The target is a tyrosine-type recombinase/integrase from Gammaproteobacteria.

Target sequence: FLSHAQVTELLQTFDTYPNCEHLALIARVCLATGARWGEAQGLAPERVKNGAVTFANTKSRRTRSIPIHPDLERALLDYFKAHGPFPNCIRHFSRVLDSTSIKLPRGQATHVLRHTFASHFVITGGNILTLQKVLGHASVTMTMRYAHLAPDHLQDALRRNPIFDTFSTPT

Starting binder sequence: SEAKMLAVLSTLLELWADGVDVDPQELIDELENGDDDDDELATEAAKEIKRVLKKYPKELKAWKKKHIQ

Predicted starting complex, target first:
Amino acid sequence: FLSHAQVTELLQTFDTYPNCEHLALIARVCLATGARWGEAQGLAPERVKNGAVTFANTKSRRTRSIPIHPDLERALLDYFKAHGPFPNCIRHFSRVLDSTSIKLPRGQATHVLRHTFASHFVITGGNILTLQKVLGHASVTMTMRYAHLAPDHLQDALRRNPIFDTFSTPT
Amino acid sequence: SEAKMLAVLSTLLELWADGVDVDPQELIDELENGDDDDDELATEAAKEIKRVLKKYPKELKAWKKKHIQ
């Protein structure tokens, strides 16, 4: 996942290229909500309202709404008004990412922004079950990949867990 | 580190307390055999789940049985 400095570099790199406004907005949506690239790229204007973005799960008919900063909401609505929907631009994103100093583990480029959101959510003390809902995971398996990133001060909460009050079975 | 292992332990206990019937061995298998072989996060998570299962096997069984039918 990306550090805060790497996120800053990536967003600044978009500013150095012409016609990258859509890349910057899609990336900001992924970083703000944990959306997959395709979910953010396919975002429709009617899904951006009331200070949130709404993503639909086509298989489960469930939706999820994630709050976003008012500046991002305005930027999205202004973009859609001026330009219409986002183009398919994953290859353009990959080229810009390759032009940065960011070095990723193999095979991470397509999911790096979602992993960045999720990792920082857990690092800052975010609840795993809340994260599962935000990410739209049907399986907890994907969410468990982040579980070991929990902050050190969580150790006090773990000490208060009933399992640690007993040193053996049955409990 | 021990902090990472305890974070995973706490997460498993909370999932079962909320009625989410997760099998730790299936989690390990899915994390290790996922679509992304270079997924460092998934590899690290699977490692910590294995450590929890090795260190607290009886405690985990008792807790799961209490909260999962």

All structures and outcomes described here are computed predictions rather than measurements, and real binding may differ.

Q: What does Leu31→Tyr, in the binder's second helix, do to the starting design?

A: It scores about level with the start, which stays the parent, the design on which the next mutations are made. The start cannot be placed reliably on the target. In the variant, Tyr31 hydrogen bonds to the backbone of target Thr141 and Arg145 and rests against Met144 and Arg145, but these contacts bring no net gain.

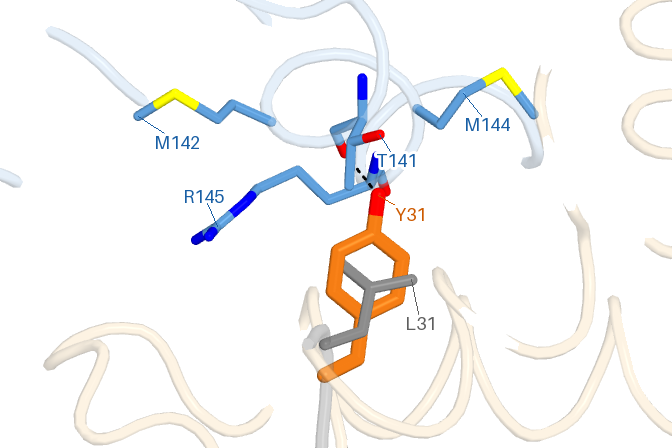
Leu31→Tyr, with the old side chain in gray, the new one in orange, and target Thr141, Met142, Met144 and Arg145 in blue. Each close-up shows one of several predicted models, with close polar atoms joined by dashes; the text counts only contacts that most of the models share.

Q: How do Val8→Phe and Thr11→Gln, both in the first helix, fare together?

A: The pair is expected to hurt and is dropped. Neither parent nor variant docks convincingly, so contacts cannot explain the result. Both side chains grow, and they sit about one helical turn apart, so crowding along that face is a possibility.

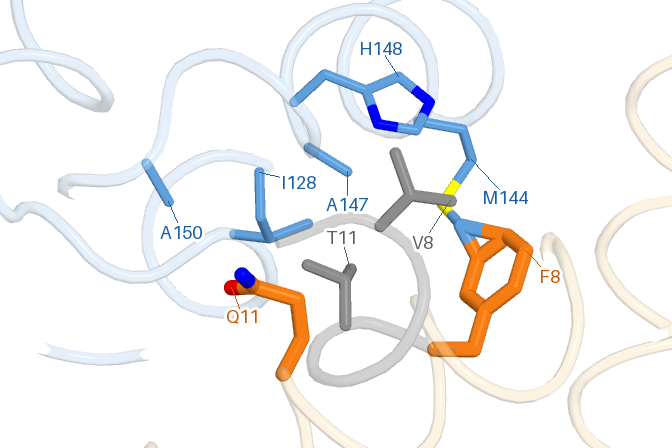
Val8→Phe and Thr11→Gln near target Ile128, Met144, Ala147, His148 and Ala150.

Q: What about Leu6→Lys and Leu12→Lys in the first helix, with Leu27→Met in the second?

A: This combination scores below the parent and is set aside. The binder still has no well-defined position on the target. Exchanging two leucines for charged lysines could weaken hydrophobic packing, though this round cannot separate the three mutations.

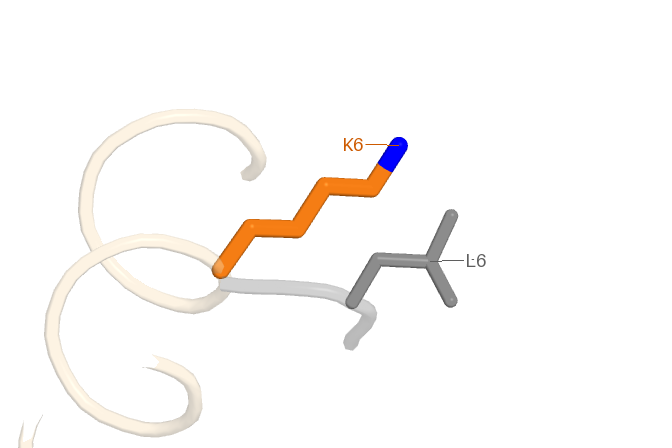
Leu6→Lys, with the old binder laid onto the new pose and no target residue near enough to draw.

Q: What happens with Leu27→Met alone?

A: The modelled interface improves, and this design becomes the parent. The binder now takes up a defined position, with Met27 nestled against target Thr141 and Met144. Methionine is hydrophobic like leucine, but longer and unbranched, which may let it adapt to this patch. The result also points to one or both lysines as the liability in the previous round.

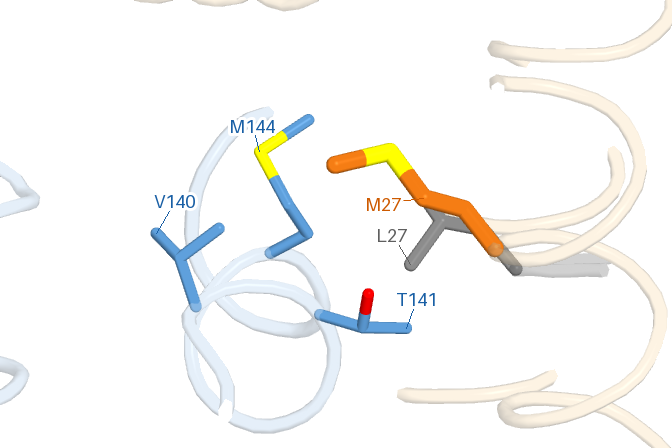
Leu27→Met beside target Val140, Thr141 and Met144.

Q: What is the effect of Asp37→Thr, in the loop after the second helix?

A: Predicted binding is essentially unchanged, and the parent stands. Asp37 lies against target His111, whereas threonine makes no lasting contact with the target. Neither that contact nor the negative charge at this position seems to contribute much.

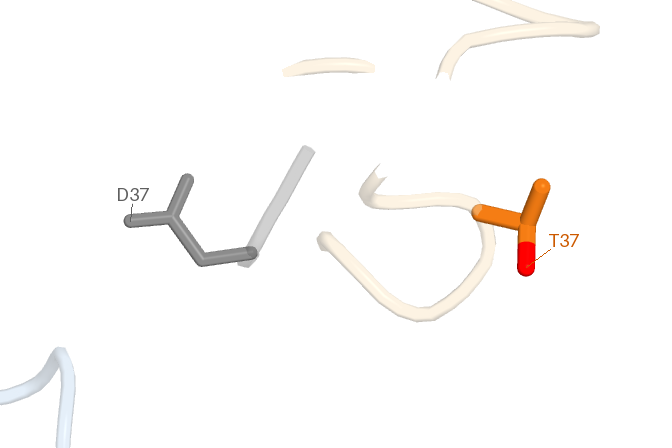
Asp37→Thr, with the old binder superimposed on the new pose and no target residue within drawing range.

Q: How does the design respond to Ala45→Ile in the third helix and Glu59→Asp in the fourth?

A: The modelled interface deteriorates sharply, and neither mutation is kept. In the parent, Ala45 sits against target Arg145 and Glu59 against target Phe167, while the variant has no dependable placement. Branched isoleucine may not fit where a methyl group did, or the shorter aspartate may fall short of Phe167.

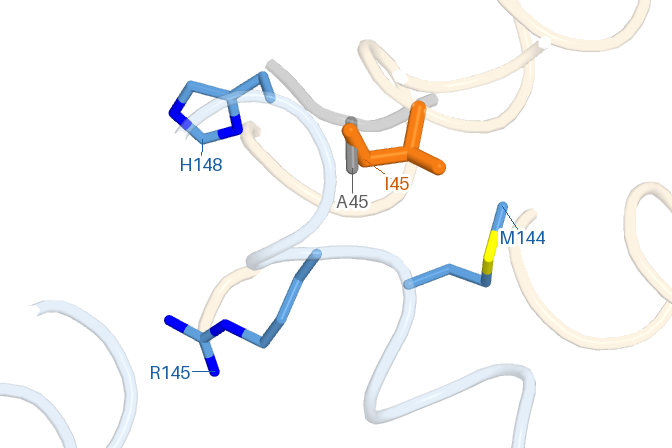
Ala45→Ile with target Met144, Arg145 and His148.

Q: And Ala45→Asp, paired with Tyr56→Met in the loop before the fourth helix?

A: These are predicted to diminish binding greatly, so the parent is retained. Besides the contact between Ala45 and target Arg145, the parent has Tyr56 leaning on target Phe167 and hydrogen bonding to its backbone. The variant no longer docks reliably. Methionine lacks tyrosine's ring and hydroxyl, and aspartate favors helices much less than alanine does. Either could be responsible, and any attraction between the new aspartate and Arg145 fails to compensate.

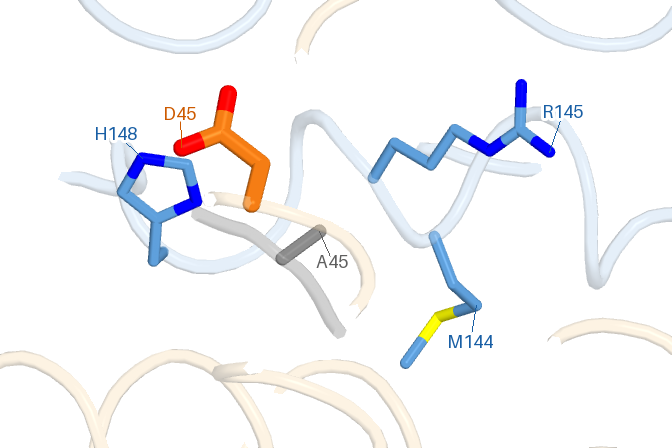
Ala45→Asp next to target Met144, Arg145 and His148.

Q: What follows from Leu41→Gly in the third helix, together with Tyr56→Thr?

A: The variant scores far below the parent and is discarded. Leu41 normally meets target His115 and Tyr146, and Tyr56 engages target Phe167, but after the mutations no clear binding mode emerges. Glycine removes a side chain and tends to loosen a helix, while threonine has much less reach than tyrosine. Packing could plausibly be lost at either site.

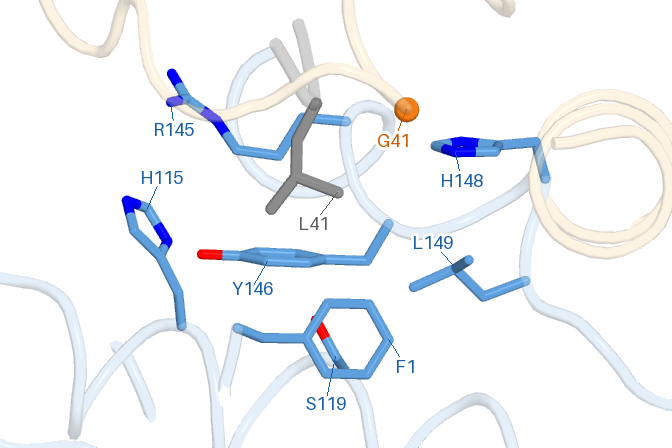
Leu41→Gly, with the variant laid onto the earlier design's pose, among target residues including Phe1, His115, Arg145 and Tyr146.

Q: What do Glu2→Asp in the first helix and Glu44→Asp in the third do?

A: They are expected to make little difference and are not adopted. Binder position 2 has no persistent target contact with either residue, and position 44 touches target His148 with both. Each mutation keeps the charge and removes one methylene group, which these sites appear to tolerate.

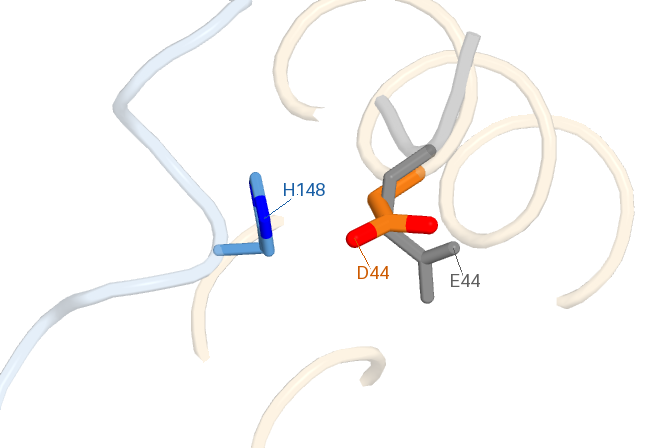
Glu44→Asp alongside target His148.

Q: How do Glu14→Gln in the first helix and Leu41→Tyr in the third compare with the parent?

A: Together they are expected to enhance affinity, and both pass into the new parent. Glu14 only grazes target Leu154, and Gln14 has no regular partner. Tyr41 keeps leucine's contacts with target His115 and Tyr146, adds Arg145, and hydrogen bonds to the backbone of target Phe1. Elsewhere, binder Leu15 picks up target Ile128, and binder Leu31 shifts from target Arg145 to Thr141. Tyrosine looks the likelier contributor, offering a broad ring tipped with a hydroxyl, although this round does not isolate it.

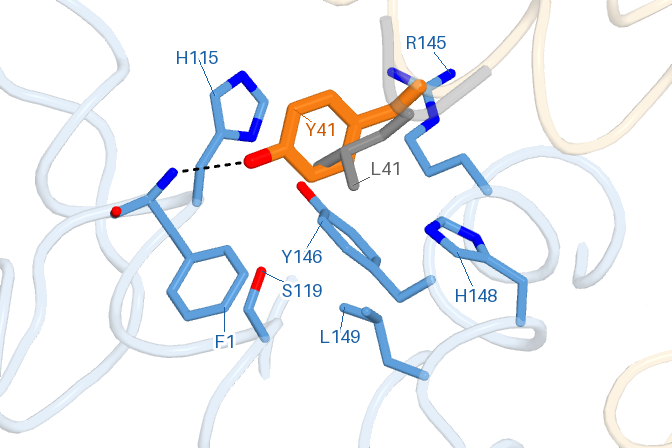
Leu41→Tyr amid target residues including Phe1, His115, Arg145 and Tyr146.

Q: What comes of Leu31→Arg in the second helix plus Ile49→Trp in the third?

A: This pair is expected to hurt badly and is left behind. In the parent, Leu31 rests on target Thr141 and Ile49 just brushes target Met144. The variant's position on the target is uncertain. Arginine would bring positive charge near target Arg145, and tryptophan may be too bulky for the space isoleucine occupies.

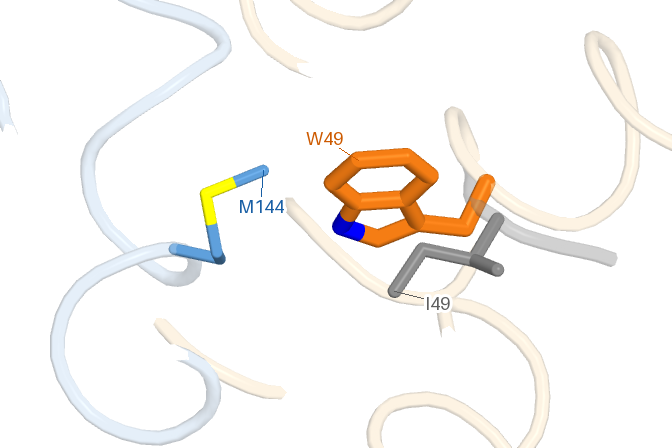
Ile49→Trp near target Met144.

Q: What if Leu6→Pro in the first helix, Met27→Leu in the second and Asp36→Glu in the following loop are combined?

A: The modelled interface deteriorates severely, so the parent carries on. Its Leu6 contacts target Gln155, its Met27 contacts target Thr141 and Met144, and its Asp36 forms a salt bridge with target Arg145. The variant finds no convincing arrangement. Restoring Leu27 undoes a mutation that helped on its own, making it a natural suspect. Proline could also disrupt the helix, and the longer glutamate could misalign the salt bridge.

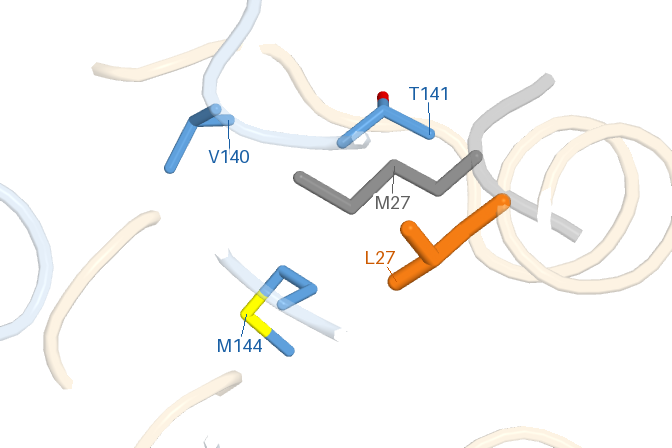
Met27→Leu with target Val140, Thr141 and Met144.

Q: Where do Leu31→Ser and Ala45→Gln, in the second and third helices, leave the design?

A: It scores far below the parent and is not kept. Leu31 and Ala45 lie against target Thr141 and Arg145 respectively, and with both replaced the binder cannot be placed with confidence. Serine gives up hydrophobic surface, while glutamine needs more room than alanine. Three different replacements of Ala45 have now accompanied large losses. That suggests a tight fit, but each comes with a second mutation.

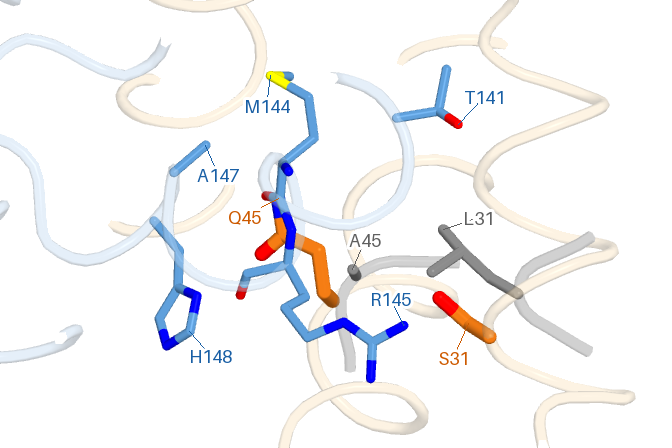
Leu31→Ser and Ala45→Gln with target Thr141, Met144, Arg145, Ala147 and His148.

Q: How about Leu6→Glu and Ala7→Asp in the first helix, with Val20→Leu in the loop after it?

A: The trio is expected to reduce affinity substantially and is rejected. The parent sets Leu6 against target Gln155, Ala7 against target His148 and Ala150, and Val20 against target Leu129. No reliable complex is predicted for the variant. Two adjacent negative charges may be poorly accommodated where nonpolar side chains met the target, though this round alone cannot apportion the loss.

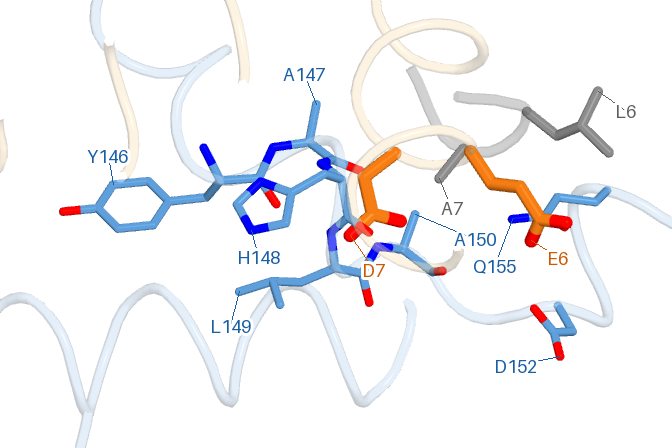
Leu6→Glu and Ala7→Asp, with the variant laid onto the earlier design's pose, near target residues including His148, Ala150, Asp152 and Gln155.

Q: What does Glu30→His, in the second helix, change?

A: The modelled interface holds about steady, and the parent keeps Glu30. Both residues contact target Thr141. Histidine also reaches target Met142, and binder Leu31 regains target Arg145. Touching more of the target does not necessarily make a better design.

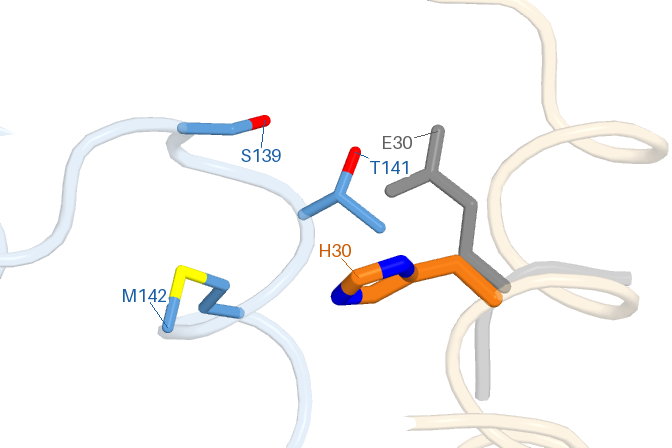
Glu30→His beside target Ser139, Thr141 and Met142.

Q: How does Val20→Leu fare by itself?

A: It is predicted to diminish binding, so valine stays. Either side chain meets target Leu129, but in the variant binder Leu15 loses touch with target Ile128. The larger loop residue may nudge the neighboring hydrophobic packing out of place. The loss is smaller than when Leu6→Glu and Ala7→Asp come along, suggesting that at least one of those does additional harm.

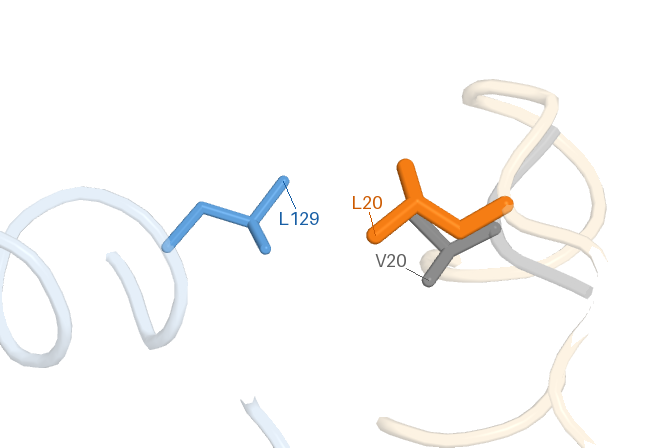
Val20→Leu next to target Leu129.

Q: What results from Asp38→Pro, in the loop before the third helix, and Trp63→Tyr, in the fourth helix?

A: The pair scores above the parent and replaces it. Proline gives up Asp38's hydrogen bond and packing with target His115. Trp63 presses against target Ile163 and Phe167, whereas Tyr63 only skims target Asn161, Ile163 and Phe164. These local changes do not explain the gain. Elsewhere, however, binder Glu30 gains a hydrogen bond to target Ser139, and binder Ala42 comes up against target Arg145. Perhaps a stiffer loop or a smaller aromatic ring lets the binder settle more favorably.

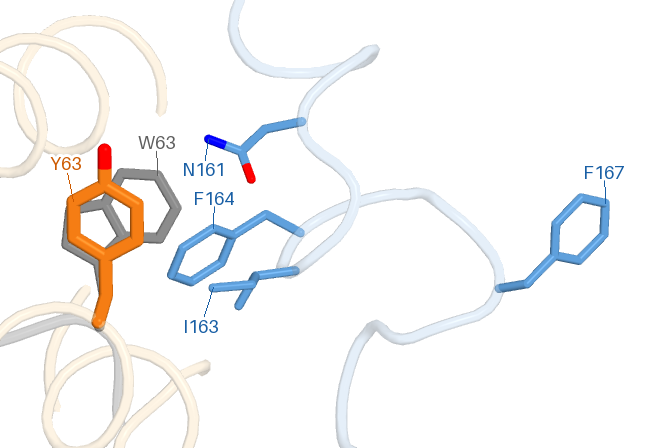
Trp63→Tyr with target Asn161, Ile163, Phe164 and Phe167.

Q: What is the effect of Tyr41→Gln in the third helix?

A: It is expected to reduce affinity steeply, and tyrosine is retained. Gln41 still touches target Phe1, Arg145 and Tyr146, and it gains packing and a hydrogen bond with target His148, while binder Leu13 reaches target Ile163. Missing are the hydrogen bond to the Phe1 backbone and the contact with target His115. As a single mutation, this is direct evidence that position 41 matters in the model. A smaller, flexible amide probably cannot fill the site as tyrosine's ring does.

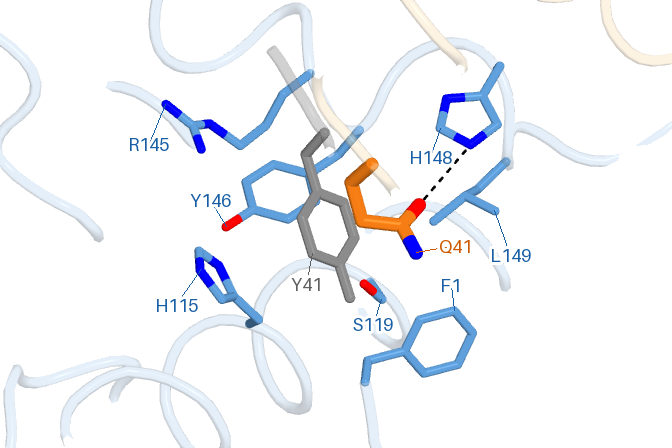
Tyr41→Gln among target residues including Phe1, His115, Arg145, Tyr146 and His148.

Q: What happens with Ser10→Gly, Glu48→Gln and His67→Tyr, in the first, third and fourth helices?

A: They are predicted to boost binding, and all three are kept. Ser10 lightly touches target Leu154 and Leu158, and Gly10 has similarly faint contact with target His153 and Leu154. Binder Leu9 loses target Leu158. Neither Glu48 nor His67 engages the target consistently, but Gln48 brushes target His148, and Tyr67 lies against target Asn161 and hydrogen bonds to the backbone of Arg160. Tyrosine's longer reach is the most visible explanation, though the credit cannot be assigned to one mutation.

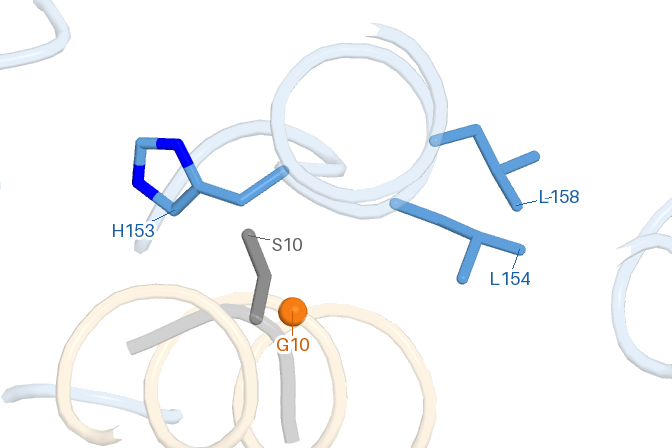
Ser10→Gly near target His153, Leu154 and Leu158.

That round yields the best design overall, which scores far above the start and has a confidently predicted interface. It carries Ser10→Gly, Glu14→Gln, Leu27→Met, Asp38→Pro, Leu41→Tyr, Glu48→Gln, Trp63→Tyr and His67→Tyr.

Final binder sequence: SEAKMLAVLGTLLQLWADGVDVDPQEMIDELENGDDDPDEYATEAAKQIKRVLKKYPKELKAYKKKYIQ

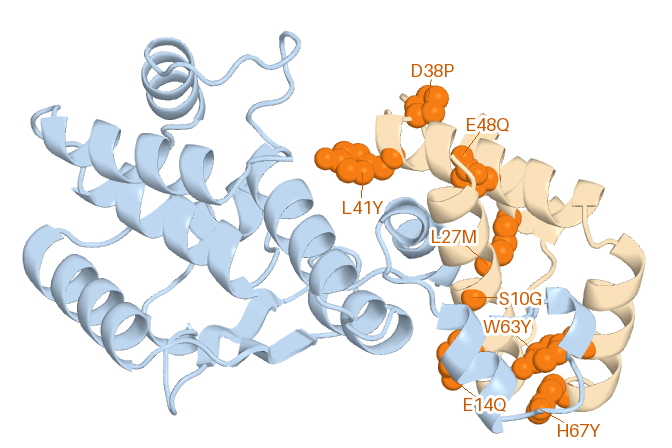
The whole final complex, with the target in pale blue, the binder in pale orange and the side chains that differ from the start as orange spheres.

The predictions favor a binder that covers the target's helical stretch from Val140 to Ala150. The clearest preferences are for flexible, hydrophobic methionine at binder position 27, against target Thr141 and Met144, and for tyrosine at 41, which fits among target His115, Arg145 and Tyr146 and bonds to the Phe1 backbone. Target Arg145 is a hub, also surrounded by binder Leu31, Ala42 and Ala45 and salt bridged to binder Asp39. Binder Ala7, Val8, Thr11, Leu15 and Val20 supply small or nonpolar side chains for a surface that includes target Ile128, Leu129, Ala147 and His148.

Toward the target's C-terminus, the favored design places tyrosines at binder positions 56, 63 and 67 against target Phe167, Phe164 and Asn161 respectively, although each is tested only alongside other mutations. Binder Asp18 adds a salt bridge to target Arg160.

The predictions argue most directly against leucine at binder position 20 or 27 and glutamine at 41. With less certainty, since the mutations come in groups, they also disfavor enlarging Ala45, stripping the side chain from 41, replacing Tyr56, putting serine or arginine at 31, and introducing charge or proline at the first helix's nonpolar positions. Binder positions 2, 30, 37 and 44 appear more forgiving, at least for the replacements tried.